The target is a DUF4251 domain-containing protein from Chitinophaga.

Target sequence: MKQLLLTTLMGVFSLTTLAQQKTNLAKLQFDELAAKVLQGITGVRQGKLYDLPNMLSYGIDNKGVLLFDRYAPPHVELLAYNEKVAGFGFRIMSYAFQQEIKDYLEDHYALKLADSSRWGKQYTYADSQVTINFQAVPETDFKQGRSGYLDIKTSTLTKAIAVQEEKYKKVHR

Starting nanobody, numbered sequentially along the chain: QVQLQESGGGLVQAGGSLRLSCAASGNSSSINYMGWYRQAPGKEREFVAAIYLFGITDYADSVKGRFTISRDNAKNTVYLQMNSLKPEDTAVYYCASGLGKYWGQGTQVTVSS

Computed backbone of the complex, before any changes:
Amino acid sequence: MKQLLLTTLMGVFSLTTLAQQKTNLAKLQFDELAAKVLQGITGVRQGKLYDLPNMLSYGIDNKGVLLFDRYAPPHVELLAYNEKVAGFGFRIMSYAFQQEIKDYLEDHYALKLADSSRWGKQYTYADSQVTINFQAVPETDFKQGRSGYLDIKTSTLTKAIAVQEEKYKKVHR
Amino acid sequence: QVQLQESGGGLVQAGGSLRLSCAASGNSSSINYMGWYRQAPGKEREFVAAIYLFGITDYADSVKGRFTISRDNAKNTVYLQMNSLKPEDTAVYYCASGLGKYWGQGTQVTVSS
């Protein structure tokens, strides 16, 4: 009885803890419904990043269920456009993970150095499907509370954001 | 080209608050990463806070819990709410595109004891 209940409870706790089920954002399909990707995730805050009726943002206090490769960001922003996942972004909280993510991105994409200063480097990539922004900070800056940054979004979302920004400039000239 | 205009600086007593604003105009692709930096007399310019496209924020340890960066995408404007100000926060505050490719002209913040 107790042994069978513990086995059953471990099975139920495996489902209820969801700590055993993890999603790798590096492999996320952008044709998925946002609601399906968010299924079973607690601590999700819905908002609007831009004044676009077709875009919603989801702030997630990540309890280790969302990974990018081997990294579990403590907070993830997930973007939906037309109800489908269209992007995500997060801070990279250690130099070691920043270097792992840089290596991952360089293995999969032809990153370009877009900006550089004593405060870090910004790398970008764009093709017909995706836009990537990766910001690396110096190792010594992590001790001062800085972090790296990554976002990946569909080129459709990138274009929609640019159109909205241009509309704002025209209205507020 | 991106043009950045800061406002909201001034003189305030320790423990007080100020809100800085940074209005951005020009090529919108350069404003995806907006930040605040500061420079006190005789010191190097240092990072204060940044806000990224997805609304994700980053703060220097010295200001965490006291300063809040925010963005109004409709107005293309970034704000720095500075609470519990200390004399050590006295500096010229600069708005920048995230890594300092473009800078505003700066706004003075002076915190008296």

Every structure and binding outcome here is predicted by computer, and none has been measured.

Problem: Up, down or flat: predicted binding after the binder's CDR2 takes F54R?

Solution: Sharply down. The variant has no reliable modelled position on the target. In the parent, F54 lies against the target's strands, touching L79, G87, F88, G89 and the charged E77, D151 and K153. Despite the nearby acids, a flexible, charged arginine probably cannot replace a flat, greasy ring here.

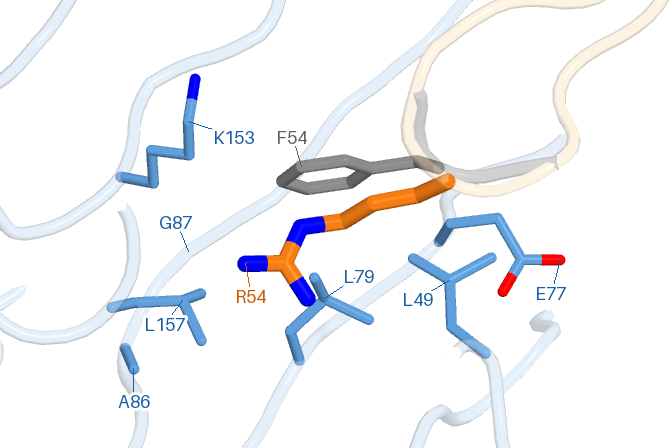
F54R laid onto the parent's pose near target E77, L79 and K153, with the old side chain gray, the new one orange and target residues blue. Here and below, any dashes link polar atoms that lie close in one sampled model; the text counts only contacts that most of the models share.

Problem: Say we engineer G26R into CDR1 and L53M and F54Y into CDR2. Gain, loss or no real change in predicted binding?

Solution: A large loss. Y54 keeps target E77 and L79 and reaches L49, but leaves G87 through G89, D151 and K153. R26 puts a positive charge beside target K169, while M53 rests on Y50 as leucine did. Both the hydroxyl and the charge repulsion are plausible culprits.

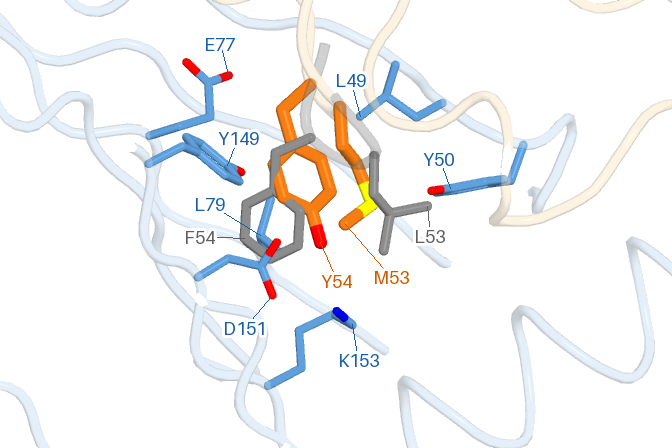
F54Y and L53M with target L49, Y50, E77 and L79.

Problem: Is modelled binding worse or better with L99K in CDR3?

Solution: Much worse. L99 nestles against target D115, W119 through Q122, and Q135, and its backbone hydrogen-bonds to S117. With lysine, the binder docks differently and K99 only grazes target Q29. Burying a charge at the original site is probably too costly.

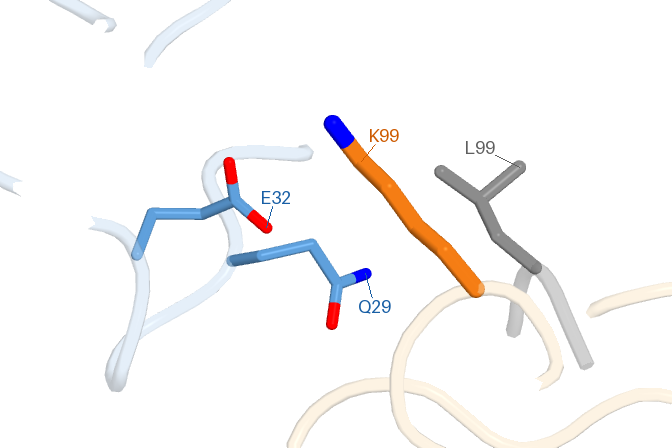
L99K, with the parent laid onto the new pose, near target Q29 and E32.

Problem: Rate Y52N, in CDR2, as positive, negative or null for predicted affinity.

Solution: Strongly negative, most likely. Y52 hydrogen-bonds to target Q135 and leans on Y149, whereas the variant yields no trustworthy complex. Asparagine may be too polar to make a good partner for the Y149 ring.

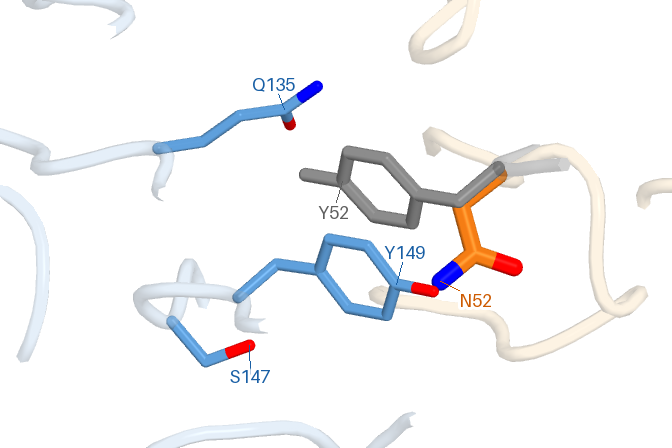
Y52N near target Q135, S147 and Y149.

Problem: Does predicted binding rise, fall or hold with G55L and D58E in CDR2 and L99F in CDR3?

Solution: It falls. E58 keeps the hydrogen bonds to target S147 but loses aspartate's salt bridge to R91 and its contact with R146. F99 gives up target D115 and W119, and L55 makes only glancing contacts. The longer acid may fit poorly, though the blame could be shared.

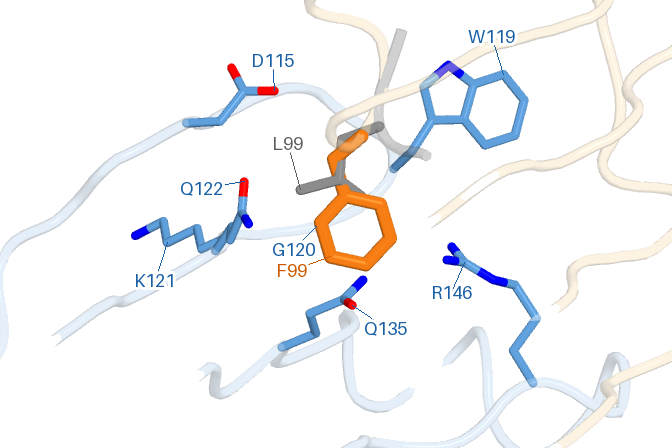
L99F among target D115, W119, Q122 and Q135.

Problem: Suppose CDR1 receives Y33T. Do we expect a gain, a loss or no real change?

Solution: A predicted loss. T33 gains a hydrogen bond to target Q135 but surrenders tyrosine's packing against Q122 and Y149. In this parent, the new bond apparently does not repay that cost.

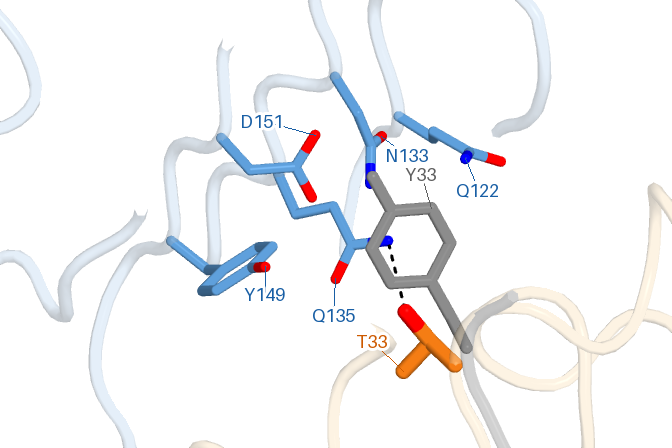
Y33T near target Q122, Q135 and Y149.

Problem: Is computed binding worse or better with L53S in CDR2?

Solution: Better. L53 simply rests on target Y50. S53 hydrogen-bonds to Y50 through its backbone and also bonds to D151, while the binder's N32 comes to touch target N133. A small polar side chain seems to suit this spot beside an acid. This variant becomes the parent.

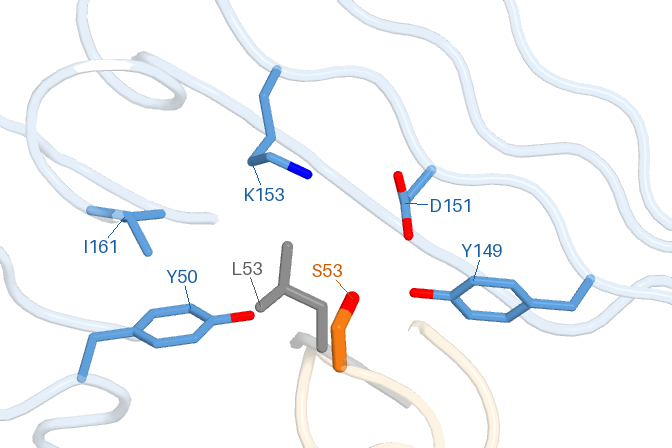
L53S near target Y50, D151 and K153.

Problem: Rate N32F in CDR1, with Y52T and I56F in CDR2, as positive, negative or null for predicted affinity.

Solution: Null, most likely. F32 extends beyond target N133 to Q122 and Y149. T52 stays against Y149 but drops the hydrogen bond to Q135. F56 covers the same strand surface as isoleucine: E77, G89 through R91, and Y149. Gains and losses may cancel, and the parent stays.

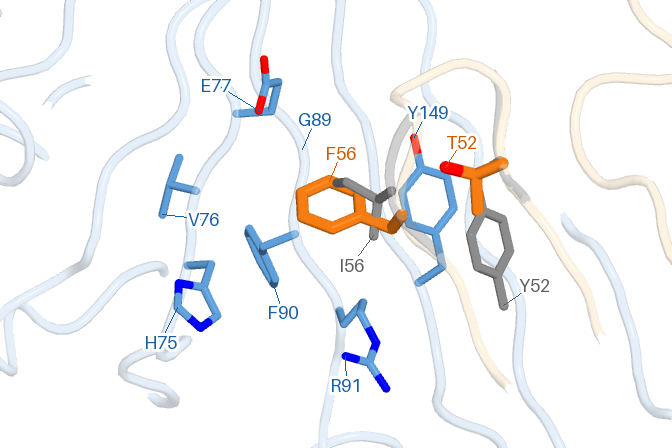
I56F and Y52T near target E77, R91 and Y149.

Problem: Up, down or flat: modelled binding after Y33S, Y52T and I56F?

Solution: Up. S33 hydrogen-bonds to target Q135, perhaps replacing the bond lost with Y52. F56 now spreads onto target H75 and V76, and the binder's F54 reaches Y149. Since Y33T hurt in an earlier parent, a small residue at 33 may depend on its neighbours. No substitution earns sole credit, and all three carry forward.

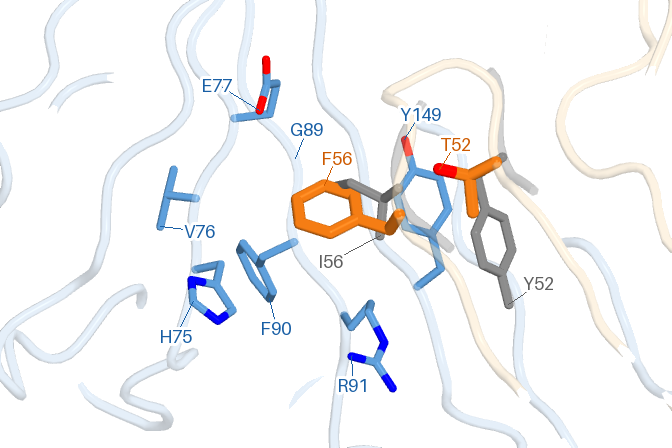
I56F and Y52T with target H75, V76, R91 and Y149.

Problem: Say we put G26A into CDR1. Gain, loss or no real change in predicted binding?

Solution: No real change. Either residue hydrogen-bonds to target K169 through its backbone, and the added methyl finds no new partner. The parent keeps glycine.

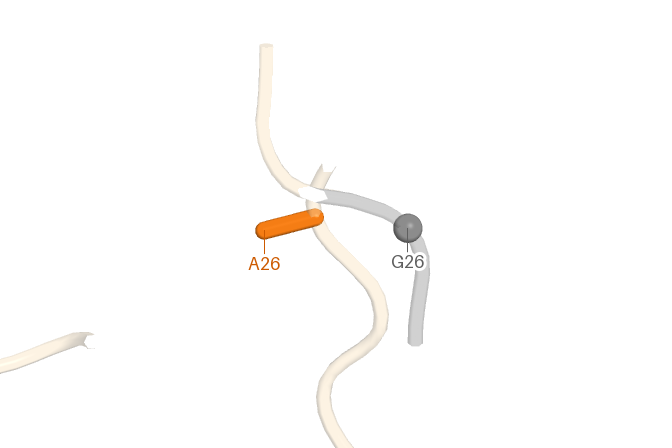
G26A, with no target residue close enough to draw.

Problem: Is predicted binding worse or better with S28V and N32F in CDR1 and G98N in CDR3?

Solution: Better. S28 only skims target K169, but V28 settles against E165 on that helix, and the binder's S29 gains contacts with A162 and E165. F32 trades a hydrogen bond to target N133 for packing on both N133 and Q122. N98, like glycine, hardly reaches the target. Closer CDR1 packing is the likely benefit, although N32F also appeared in a neutral variant. All three join the parent.

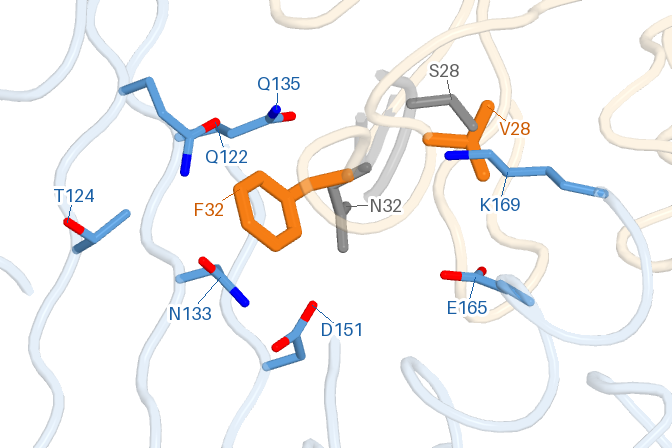
N32F and S28V near target Q122, N133, E165 and K169.

Problem: Rate F54Y, together with N98Q and L99M in CDR3, as positive, negative or null for predicted affinity.

Solution: Strongly negative, most likely. No dependable docking emerges. The parent's N98 is peripheral, but F54 is surrounded by target residues and L99 fits against G120, K121 and Q135. Tyrosine at 54 again accompanies a steep drop, suggesting there is no room for its hydroxyl, though M99 may contribute.

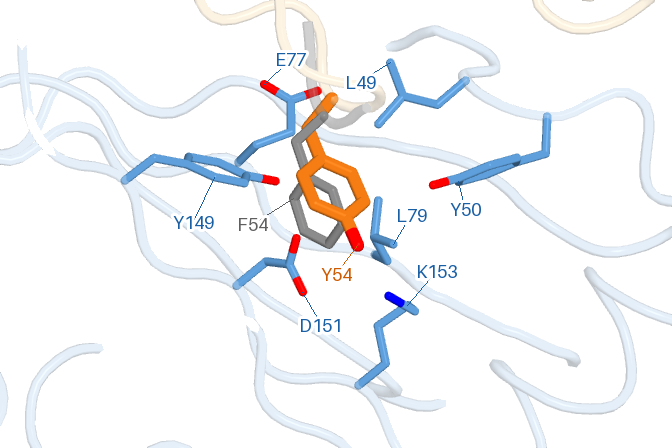
F54Y laid onto the parent's pose near target E77, L79 and D151.

Problem: Does predicted binding rise, fall or hold with S29T and F32M in CDR1, plus F54Q?

Solution: It falls steeply. Q54 hydrogen-bonds to target Y149 but abandons L79, F88, G89, D151 and K153. T29 loses target A162 and the backbone bond to E165, while M32 shifts from Q122 toward Q135 and Y149. Losing the ring's broad packing at 54 is the likeliest cause.

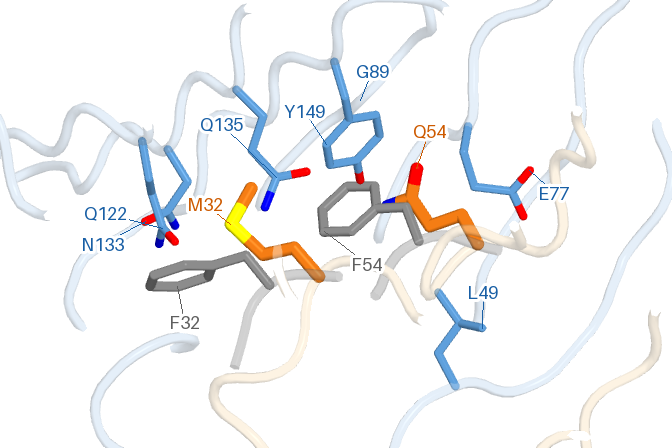
F54Q and F32M near target E77, N133, Q135 and Y149.

Problem: Say we revert two positions with F32N and S53L, and add L99N. Gain, loss or no real change in modelled binding?

Solution: A large loss, with no convincing bound arrangement. The variant removes the ring lying on target Q122 and N133, enlarges residue 53 and makes residue 99 polar. Any of these could matter.

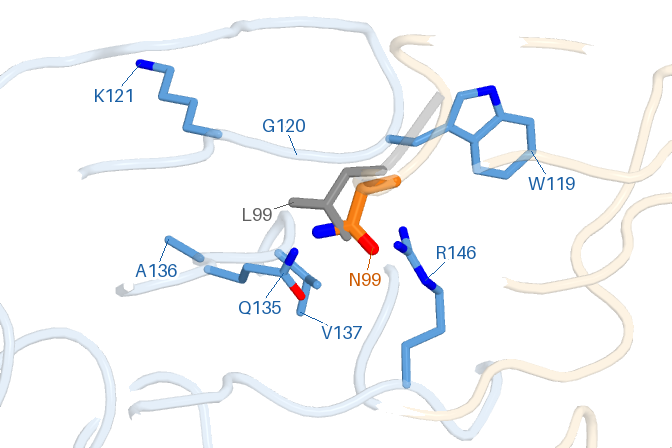
L99N laid onto the parent's pose near target W119, G120, K121 and Q135.

Problem: Is computed binding worse or better with the reversions F32N, T52Y and S53L?

Solution: Much worse. N32 keeps target Q122 but loses N133, while Y52 regains contact with Q135. Residue 53 only brushes the target, whether serine or leucine. The binder's G26, V28 and S29 lose contacts with the target helix, so the restored residues may displace CDR1, though the contacts do not show how.

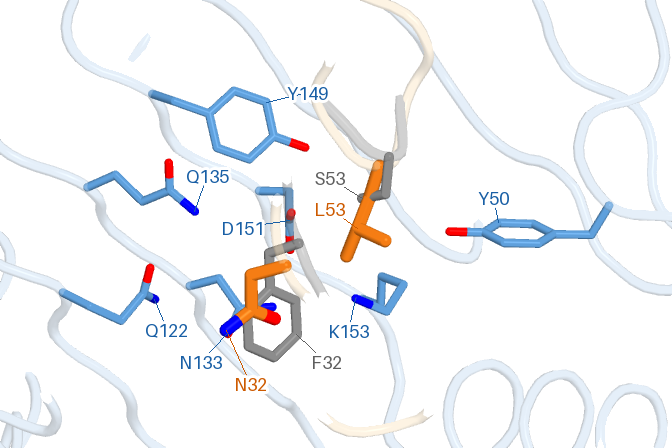
F32N and S53L near target Y50, Q122, N133 and D151.

Problem: Rate S29N in CDR1, D58G in CDR2 and N98M in CDR3 as positive, negative or null for predicted affinity.

Solution: Strongly negative, most likely. The variant cannot be placed on the target with confidence. Glycine lacks the carboxylate that pairs D58 with target R91 and bonds to S147, making it the main suspect. N29 may also disturb the fit against A162 and E165, whereas the parent's N98 has little contact to lose.

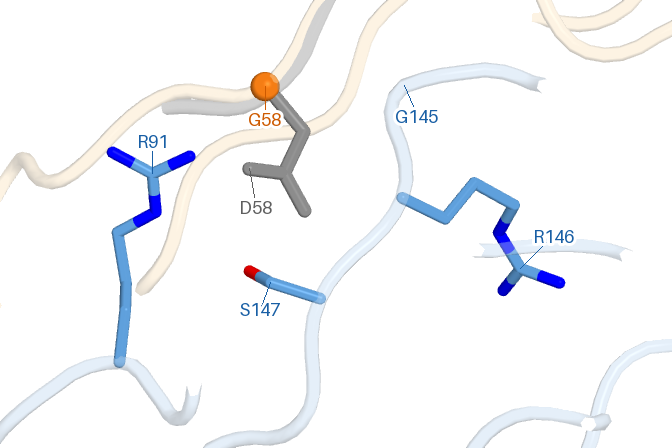
D58G laid onto the parent's pose near target R91, G145, R146 and S147.

The best design overall carries S28V, N32F, Y33S, Y52T, L53S, I56F and G98N. Its modelled interface is confident, and it is predicted to bind far better than the starting nanobody.

Final sequence: QVQLQESGGGLVQAGGSLRLSCAASGNVSSIFSMGWYRQAPGKEREFVAAITSFGFTDYADSVKGRFTISRDNAKNTVYLQMNSLKPEDTAVYYCASNLGKYWGQGTQVTVSS

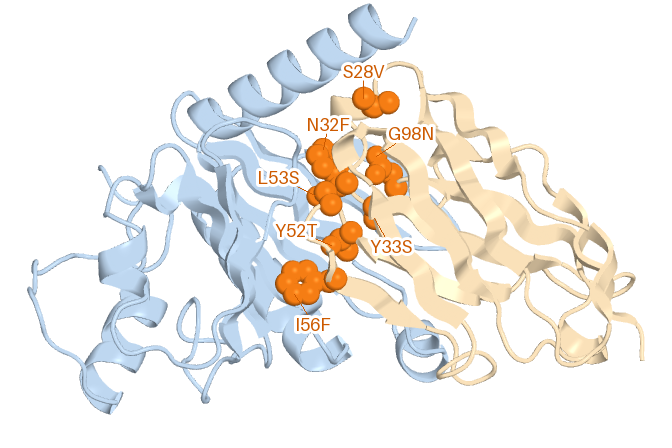
The final complex, with the target pale blue, the binder pale orange and side chains that differ from the start as orange spheres.

The predictions favor a binder anchored by CDR2. Phenylalanine at 54 covers the target's strands around L79 and G89, a hydrophobic residue at 56 lies beside it, and aspartate at 58 meets target R91 and S147. In CDR3, leucine at 99 fits against target G120 and K121, while the binder's K101 pairs with D115 and its framework Y37, R45 and W103 pack on W119.

Around these anchors, the predictions favor serine at 53 and, as a set, S33, T52 and F56. The binder's V28 and S29 against the target helix, with F32 on Q122 and N133, appear to complete the fit. The clearest substitutions to avoid are arginine at 54, lysine at 99 and asparagine at 52. Every variant that replaces F54, D58 or L99 is predicted to bind worse, even with a close chemical relative, although most of those variants carry other substitutions too.